# Side-chain swaps in a nanobody against an ArsR family transcriptional regulator

Target, an ArsR family transcriptional regulator from Pseudomonadota (possibly a single domain of it): MSETIRHIVRRAILELLADIGGRHNDAELKLLLQPMGHRVSGREIRADLQQLCDERLVALEAVGGYLIAEITEDGRDCAEGNLVAPGVYRHRVMR

Starting binder, a 120-residue nanobody (VHH): QVQLQESGGGLVQAGGSLRLSCAASGSISRFRLLGWYRQAPGKQRELVAAIISGRLLAYANSVKGRFTISRDNAANTVYLQMNSLKPEDTAVYYCNVPGRDASHIVHNYWGQGTQVTVSS

A model of the two together, with the target as the first chain:
Amino acid sequence: MSETIRHIVRRAILELLADIGGRHNDAELKLLLQPMGHRVSGREIRADLQQLCDERLVALEAVGGYLIAEITEDGRDCAEGNLVAPGVYRHRVMR
Amino acid sequence: QVQLQESGGGLVQAGGSLRLSCAASGSISRFRLLGWYRQAPGKQRELVAAIISGRLLAYANSVKGRFTISRDNAANTVYLQMNSLKPEDTAVYYCNVPGRDASHIVHNYWGQGTQVTVSS
């Protein structure tokens, strides 16, 4: 479903930011997600970033028409499967 | 810390090619993102091409099919092969690799870059 797909994309954003670190704008992140298998519109990625910010998983700053994102400690925990957050795909633990 | 030095820019006619080099002072094999960025006058710096996690390649739509990012780990160098250049590719080109300290703050070095000018 489209909600499940959005949850998967939001997880991919967290995993990407946790891996590369630093501050990255929405246009850049849209580009970086493509080889990971996620094609998202500019409107979609901005909404996803806002959702992640609302859950305190990323910090956002608006600069010159861009949203600049930086992952938080909770965001890293979520990306690693150590925190469950609304709207983010839950890492499946198979043991 | 890694220092980066861009080279290979110049003046070229539309349709021409240039190969940019980014020489690093240390090993590049451990960096999570190797990127080429550009900034035209009056515009914000934008990502042009990247190698993600050592293997995934990303390109801006405006350069896809014309530019190729690559690396030579033995030479500690990242390259950008630019073919079929257009006047709108005119910009200062920068390489960058995000670094990470213990506080999760990435301190990016932005050098002076290398000027690429494409004449019509």
């Amino acid at each position: 479903m489209s909600e499940t797909i959005r949850h998967i994309v939001r997880r991919a954003i967290l995993e990407l930011l946790a891996d590369i670190g630093g501050r990255h704008n929405d246009a850049e992140l849209k580009l970086l997600l493509q080889p990971m298998g996620h094609r998202v519109s500019g409107r979609e990625i901005r909404a996803d970033l806002q959702q992640l910010c609302d859950e305190r998983l990323v910090a956002l700053e608006a600069v010159g028409g861009y949203l600049i994102a930086e992952i938080t400690e909770d965001g890293r925990d979520c990306a690693e499967g150590n925190l469950v957050a609304p709207g983010v795909y839950r890492h499946r633990v198979m043991r | 810390q890694v220092q980066l030095q861009e080279s290979g820019g110049g003046l070229v006619q539309a349709g021409g090619s240039l190969r940019l080099s980014c020489a690093a002072s240390g090993s590049i094999s451990r960096f999570r993102l190797l990127g080429w960025y550009r900034q035209a006058p009056g515009k914000q710096r934008e990502l042009v091409a990247a190698i993600i996690s050592g293997r995934l390649l990303a390109y801006a739509n405006s350069v896809k099919g014309r530019f190729t990012i690559s690396r030579d780990n033995a030479a500690n160098t990242v390259y950008l092969q630019m073919n079929s250049l257009k006047p709108e590719d005119t910009a200062v080109y920068y390489c960058n690799v995000p670094g990470r300290d213990a506080s999760h703050i990435v301190h990016n070095y932005w050098g002076q870059g290398t000027q690429v000018t494409v004449s019509s």

Residues are numbered sequentially along each chain, not by an antibody scheme. All structures and effects on binding described here are computed predictions, not measurements.

The site is largely helical, with the target's nonpolar I20, L31, L32 and P35 flanked by the acidic D19 and E28. In the nanobody's CDR1, R32 forms a salt bridge with D19, and both R32 and L33 rest on I20. In CDR2, I52, L56 and A58 cover L32 and P35, while S53 hydrogen-bonds to D19. The framework contributes L47 against E28, L31 and L32, Y37 hydrogen-bonded to E28, and Q44 against Y66. In CDR3, R100 lies near the target's R76.

Each variant is made from the running best and compared with it. Swaps always refer to nanobody residues.

## A58R

A58R, in CDR2, is predicted to destabilize the complex severely. The alanine methyl sits against the target's L32 and P35, whereas the arginine variant has no reliable pose, so its contacts cannot be read. A long, charged side chain probably finds too little room on this nonpolar patch. The starting design remains the running best.

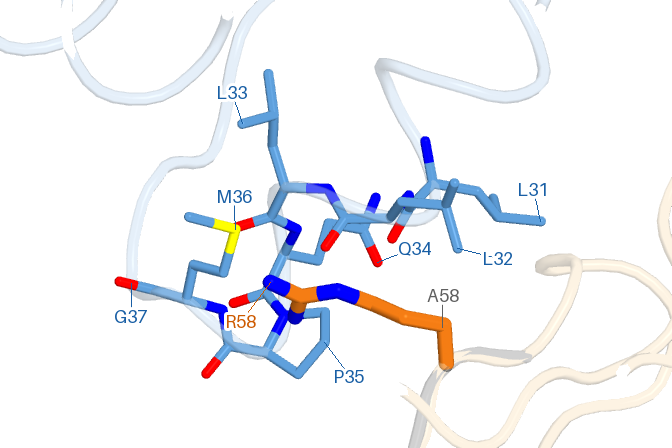
A58R laid onto the earlier design's pose near target L31, L32, Q34, P35 and M36, with the old side chain in gray, the new one in orange and target residues in blue. The close-ups each come from a single predicted structure, whose polar contacts are dashed; some don't hold up in repeat predictions, and the text doesn't count them.

## R55D

With R55D, also in CDR2, predicted affinity rises. The swap reverses a charge, but neither side chain makes a lasting contact with the target, so the contacts do not explain the gain. This variant becomes the running best.

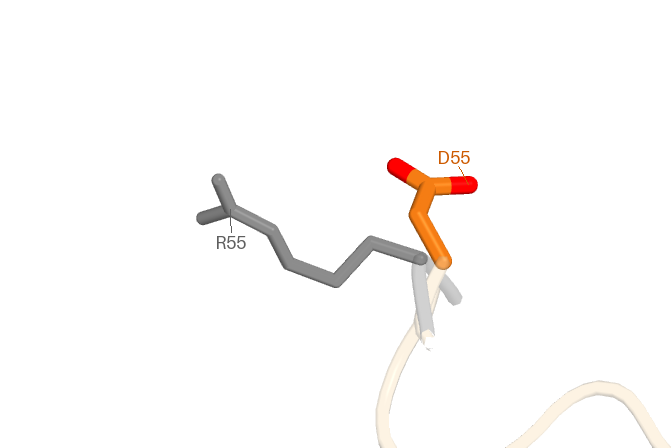
R55D, with no target residue close enough to be drawn.

## A58V

The A58V variant is less likely to bind, by the model. Valine keeps alanine's contacts with the target's L32 and P35 and also reaches L31. Since it is nonpolar, the likely problem is size: its branched side chain may hold the two surfaces apart. A58 is retained.

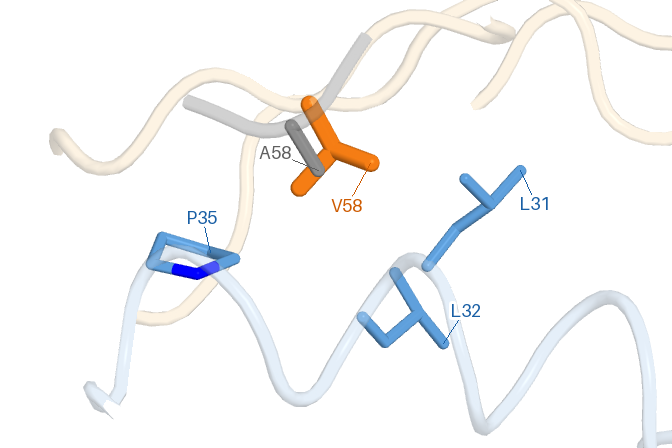
A58V beside target L31, L32 and P35.

## A58F

Predicted affinity falls sharply with A58F. The ring touches the target's L31 and P35 but gives up the contact that alanine makes with L32. Together with the arginine and valine results, this suggests a close approach that leaves space for little more than a methyl group. The swap is discarded.

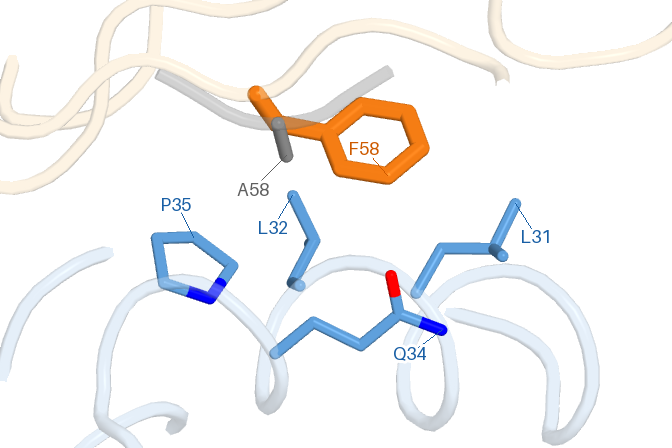
A58F among target L31, L32, Q34 and P35.

## I52K

I52K, in CDR2, is expected to hurt badly. Isoleucine lies against the target's L32; lysine leaves it, runs along L16 and M36, and forms a salt bridge with D19. The ion pair apparently cannot repay the lost hydrophobic contact and the cost of putting a charge among nonpolar side chains. I52 stays.

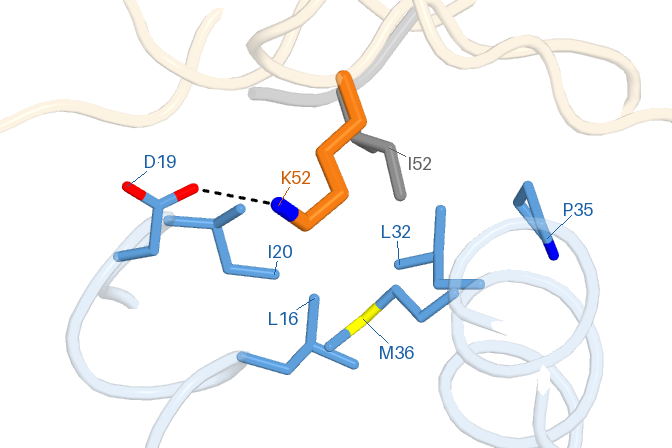
I52K with target L16, D19, I20, L32, P35 and M36.

## S53M

At the next CDR2 position, S53M is predicted to stabilize the complex. Serine's hydrogen bond to the target's D19 is replaced by methionine packing against L16, D19 and M36. Covering this largely nonpolar surface is plausibly worth more than a hydrogen bond that water could also supply.

Elsewhere, the nanobody's R100 gains a main-chain hydrogen bond with I20, its K64 comes near the like-charged R39, and its Y37 no longer packs against E28. The running best is now R55D/S53M.

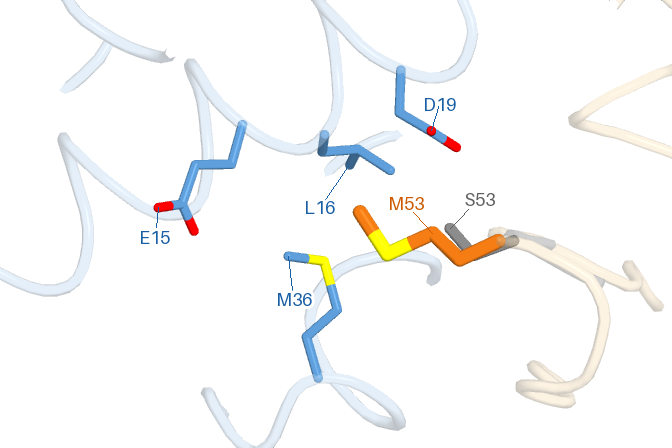
S53M near target E15, L16, D19 and M36.

## L57I

L57I, in CDR2, leaves predicted affinity essentially unchanged. Leucine and isoleucine both only graze the target's P35, so moving the branch point has little to act on. L57 is kept.

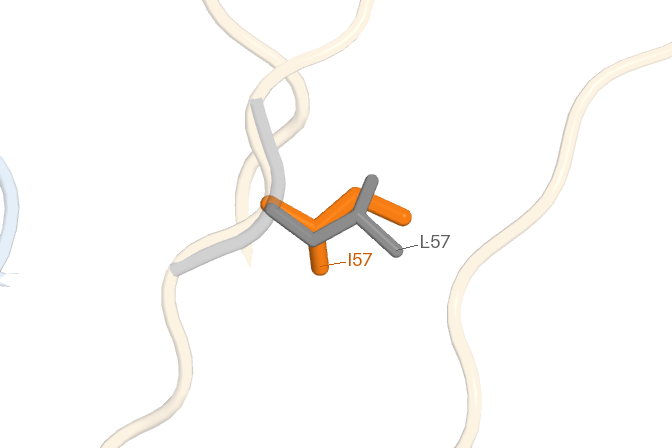
L57I, for which no target residue is near enough to be shown.

## L33M/M53F

The paired swaps L33M/M53F, in CDR1 and CDR2, make the design about as likely to bind as the running best, by the model. M33 extends from the target's I20 to H24 and L32, and F53 adds I20 to the contacts made by methionine. The nanobody's Q44 also gains a hydrogen bond to the G64 backbone.

However, the nanobody's I52 shifts from L32 to I20, P98 leaves H24, and R100 loses its main-chain bond with I20. Gains and losses may cancel, and the two swaps cannot be judged separately. Neither is carried forward.

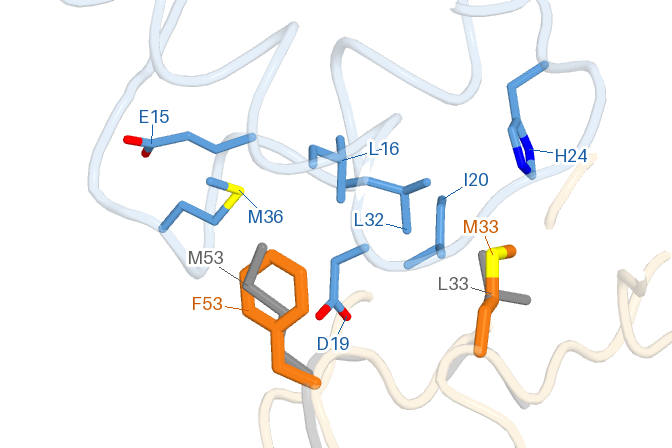
L33M/M53F with target L16, D19, I20, H24, L32 and M36.

## R100K

R100K, in CDR3, has no clear effect on predicted affinity. Lysine keeps the main-chain bond with the target's I20, exchanges packing on G21 for packing on D19, and hydrogen-bonds to the backbone of A18 and D19. The nanobody's Q44 again bonds to the G64 backbone. A positive charge still lies near R76, and the added bonds, perhaps too exposed to matter, bring no evident benefit. The running best is unchanged.

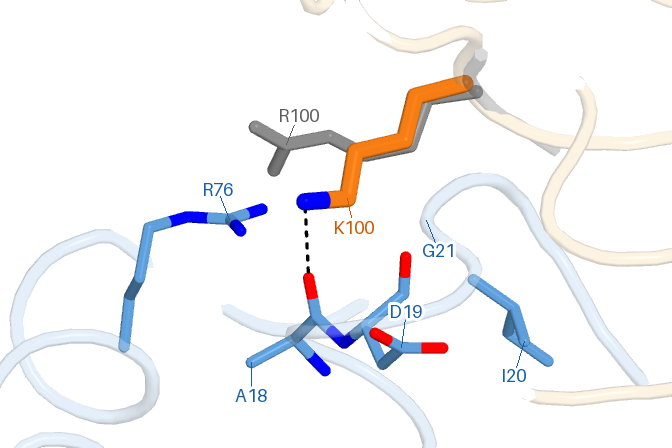
R100K beside target A18, D19, I20, G21 and R76.

## P98M/R100N

Predicted affinity increases with the two CDR3 swaps P98M/R100N. Proline touches only the target's H24, while methionine reaches I20 as well. Asparagine gives up arginine's contacts with I20 and G21, but hydrogen-bonds to the A18 backbone and to R76, replacing a like-charge pairing. The nanobody's H104 now rests on R76, V106 on G21, and Y37 once more on E28.

Better nonpolar coverage, a reshaped loop or relief of repulsion could each contribute, and this variant alone cannot distinguish them. Both swaps join the running best.

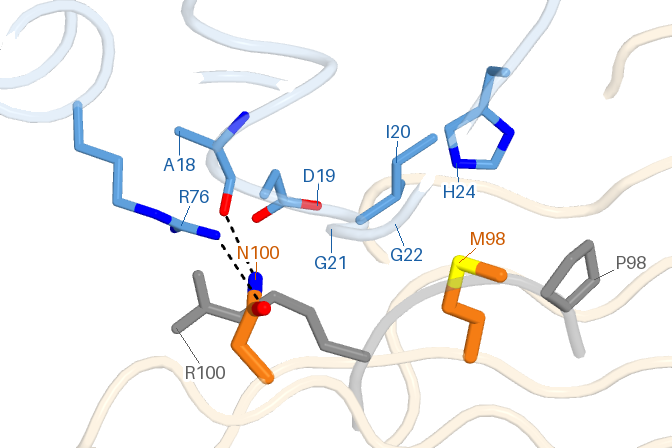
P98M/R100N with target A18, D19, I20, G21, G22, H24 and R76.

## N100Q

N100Q is predicted to be neutral. The longer amide keeps the hydrogen bonds to the target's A18 backbone and R76, and adds one to the D19 backbone. Meanwhile, the nanobody's M98 loses contact with I20 and V106 with G21, which may offset any gain. N100 stays in place.

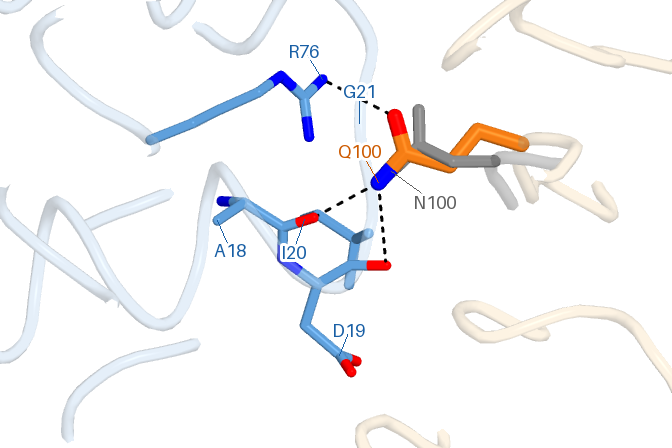
N100Q near target A18, D19, I20, G21 and R76.

## M53N/N100R

Together, M53N/N100R are predicted to destabilize the complex. Asparagine at 53 makes no persistent contact, abandoning methionine's packing on the target's L16, D19 and M36. Arginine at 100 trades the bonds to A18 and R76 for salt bridges with D19 and E80, along with packing and a main-chain bond at D19.

The nanobody's L33 gains contact with L32, but K64 loses a hydrogen bond to Q34, H104 leaves R76, and V106 leaves G22. Lost packing at 53 is a plausible cause, although the pair does not isolate it. Both swaps are dropped.

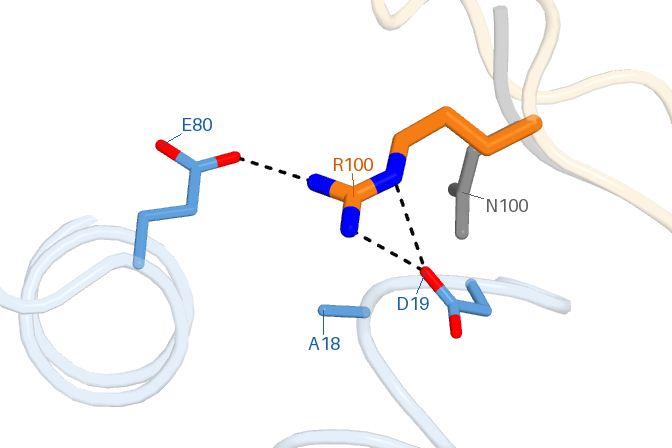
The N100R swap of this pair, with the old binder laid onto the new pose, near target A18, D19 and E80.

## N100T

With N100T, predicted affinity holds steady. Threonine merely brushes the target's A18 through G21 and makes neither of asparagine's hydrogen bonds, which suggests that those bonds contribute little. The running best keeps N100.

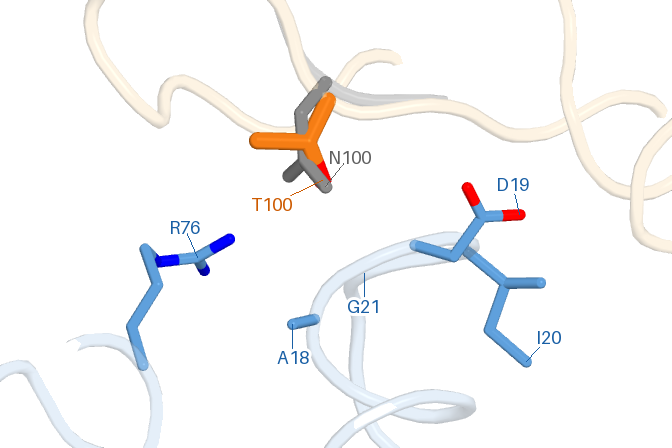
N100T alongside target A18, D19, I20, G21 and R76.

## I52L/A58D

The CDR2 double variant I52L/A58D is far less likely to bind, by the model. In the running best, I52 contacts the target's L32 and M36, and A58 contacts L32 and P35; after the swaps, no dependable pose emerges. Aspartate is the likelier cause, being charged and, like every other replacement at 58, larger than alanine. I52L is not tested alone, however, and neither swap is kept.

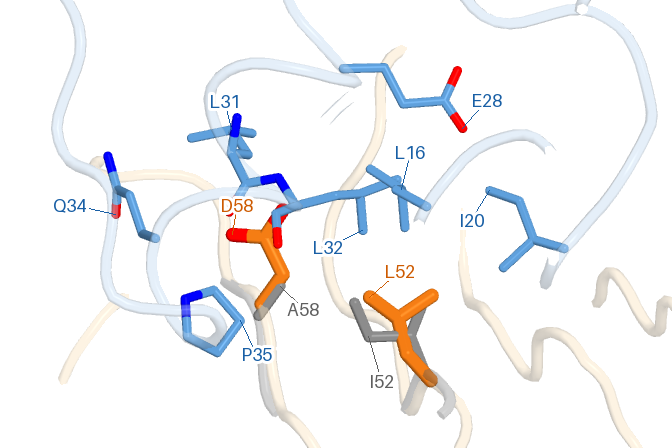
I52L/A58D laid onto the earlier design's pose, with target L16, I20, E28, L31, L32, Q34 and P35.

## N100R

On its own, N100R produces no appreciable change in predicted affinity. Arginine loses the hydrogen bonds to the target's A18 and R76 and lies against R76 despite their like charges, while the nanobody's H104 loses its contact there. The swap is not adopted.

This result helps separate two earlier pairs. Since arginine and asparagine perform alike here, the gain from P98M/R100N probably comes mainly from P98M, and the loss from M53N/N100R mainly from M53N.

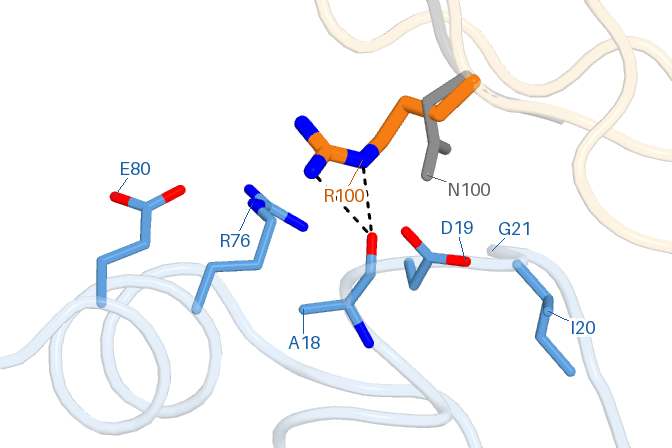
N100R with target A18, D19, I20, G21, R76 and E80.

## R32G

Predicted affinity decreases with R32G, in CDR1. Arginine lies across the target's D19 and I20 and forms a salt bridge with D19, whereas glycine scarcely reaches either. The nanobody's M53 also loses contact with L16. The missing ion pair, reduced packing and a more flexible loop may all play a part. R32 is retained.

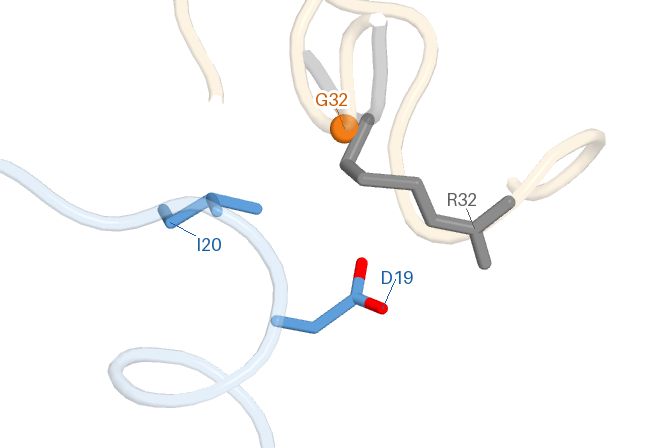
R32G beside target D19 and I20.

## The best design and what the target favors

The best design carries S53M/R55D/P98M/R100N. It has a confidently modelled interface and is much more likely to bind than the starting nanobody, by the model.

Final sequence: QVQLQESGGGLVQAGGSLRLSCAASGSISRFRLLGWYRQAPGKQRELVAAIIMGDLLAYANSVKGRFTISRDNAANTVYLQMNSLKPEDTAVYYCNVMGNDASHIVHNYWGQGTQVTVSS

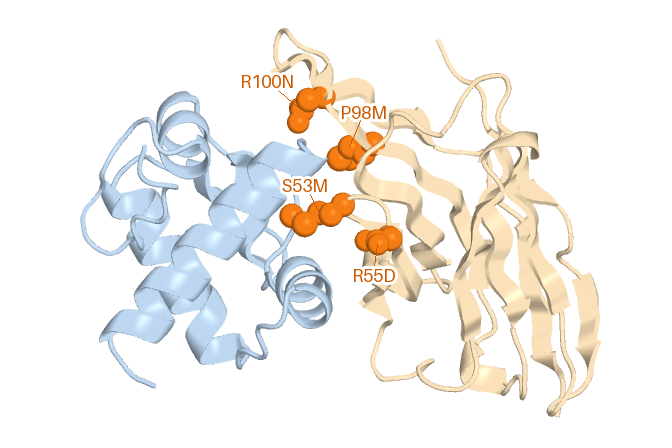
The final complex, with the target in pale blue, the nanobody in pale orange and the side chains that differ from the start as orange spheres.

The predictions favor close nonpolar coverage of the target's L16, I20, L32, P35 and M36. On the nanobody, this means a small alanine at 58, a hydrophobic isoleucine at 52, a sizeable nonpolar residue such as methionine at 53, and probably methionine at 98. R32 supplies both packing and a positive partner for the target's D19. The nanobody's Y37, Q44, L47 and L56 complete the interface, though their contributions are untested.

Aspartate is preferred to arginine at 55 for reasons the contacts do not reveal. Position 57 accepts leucine or isoleucine, and position 100 tolerates a range of polar and basic residues. The predictions argue against enlarging 58, placing lysine at 52, returning 53 to a short polar residue, or removing the side chain at 32. New salt bridges and hydrogen bonds do not appear to compensate for disturbing the nonpolar fit.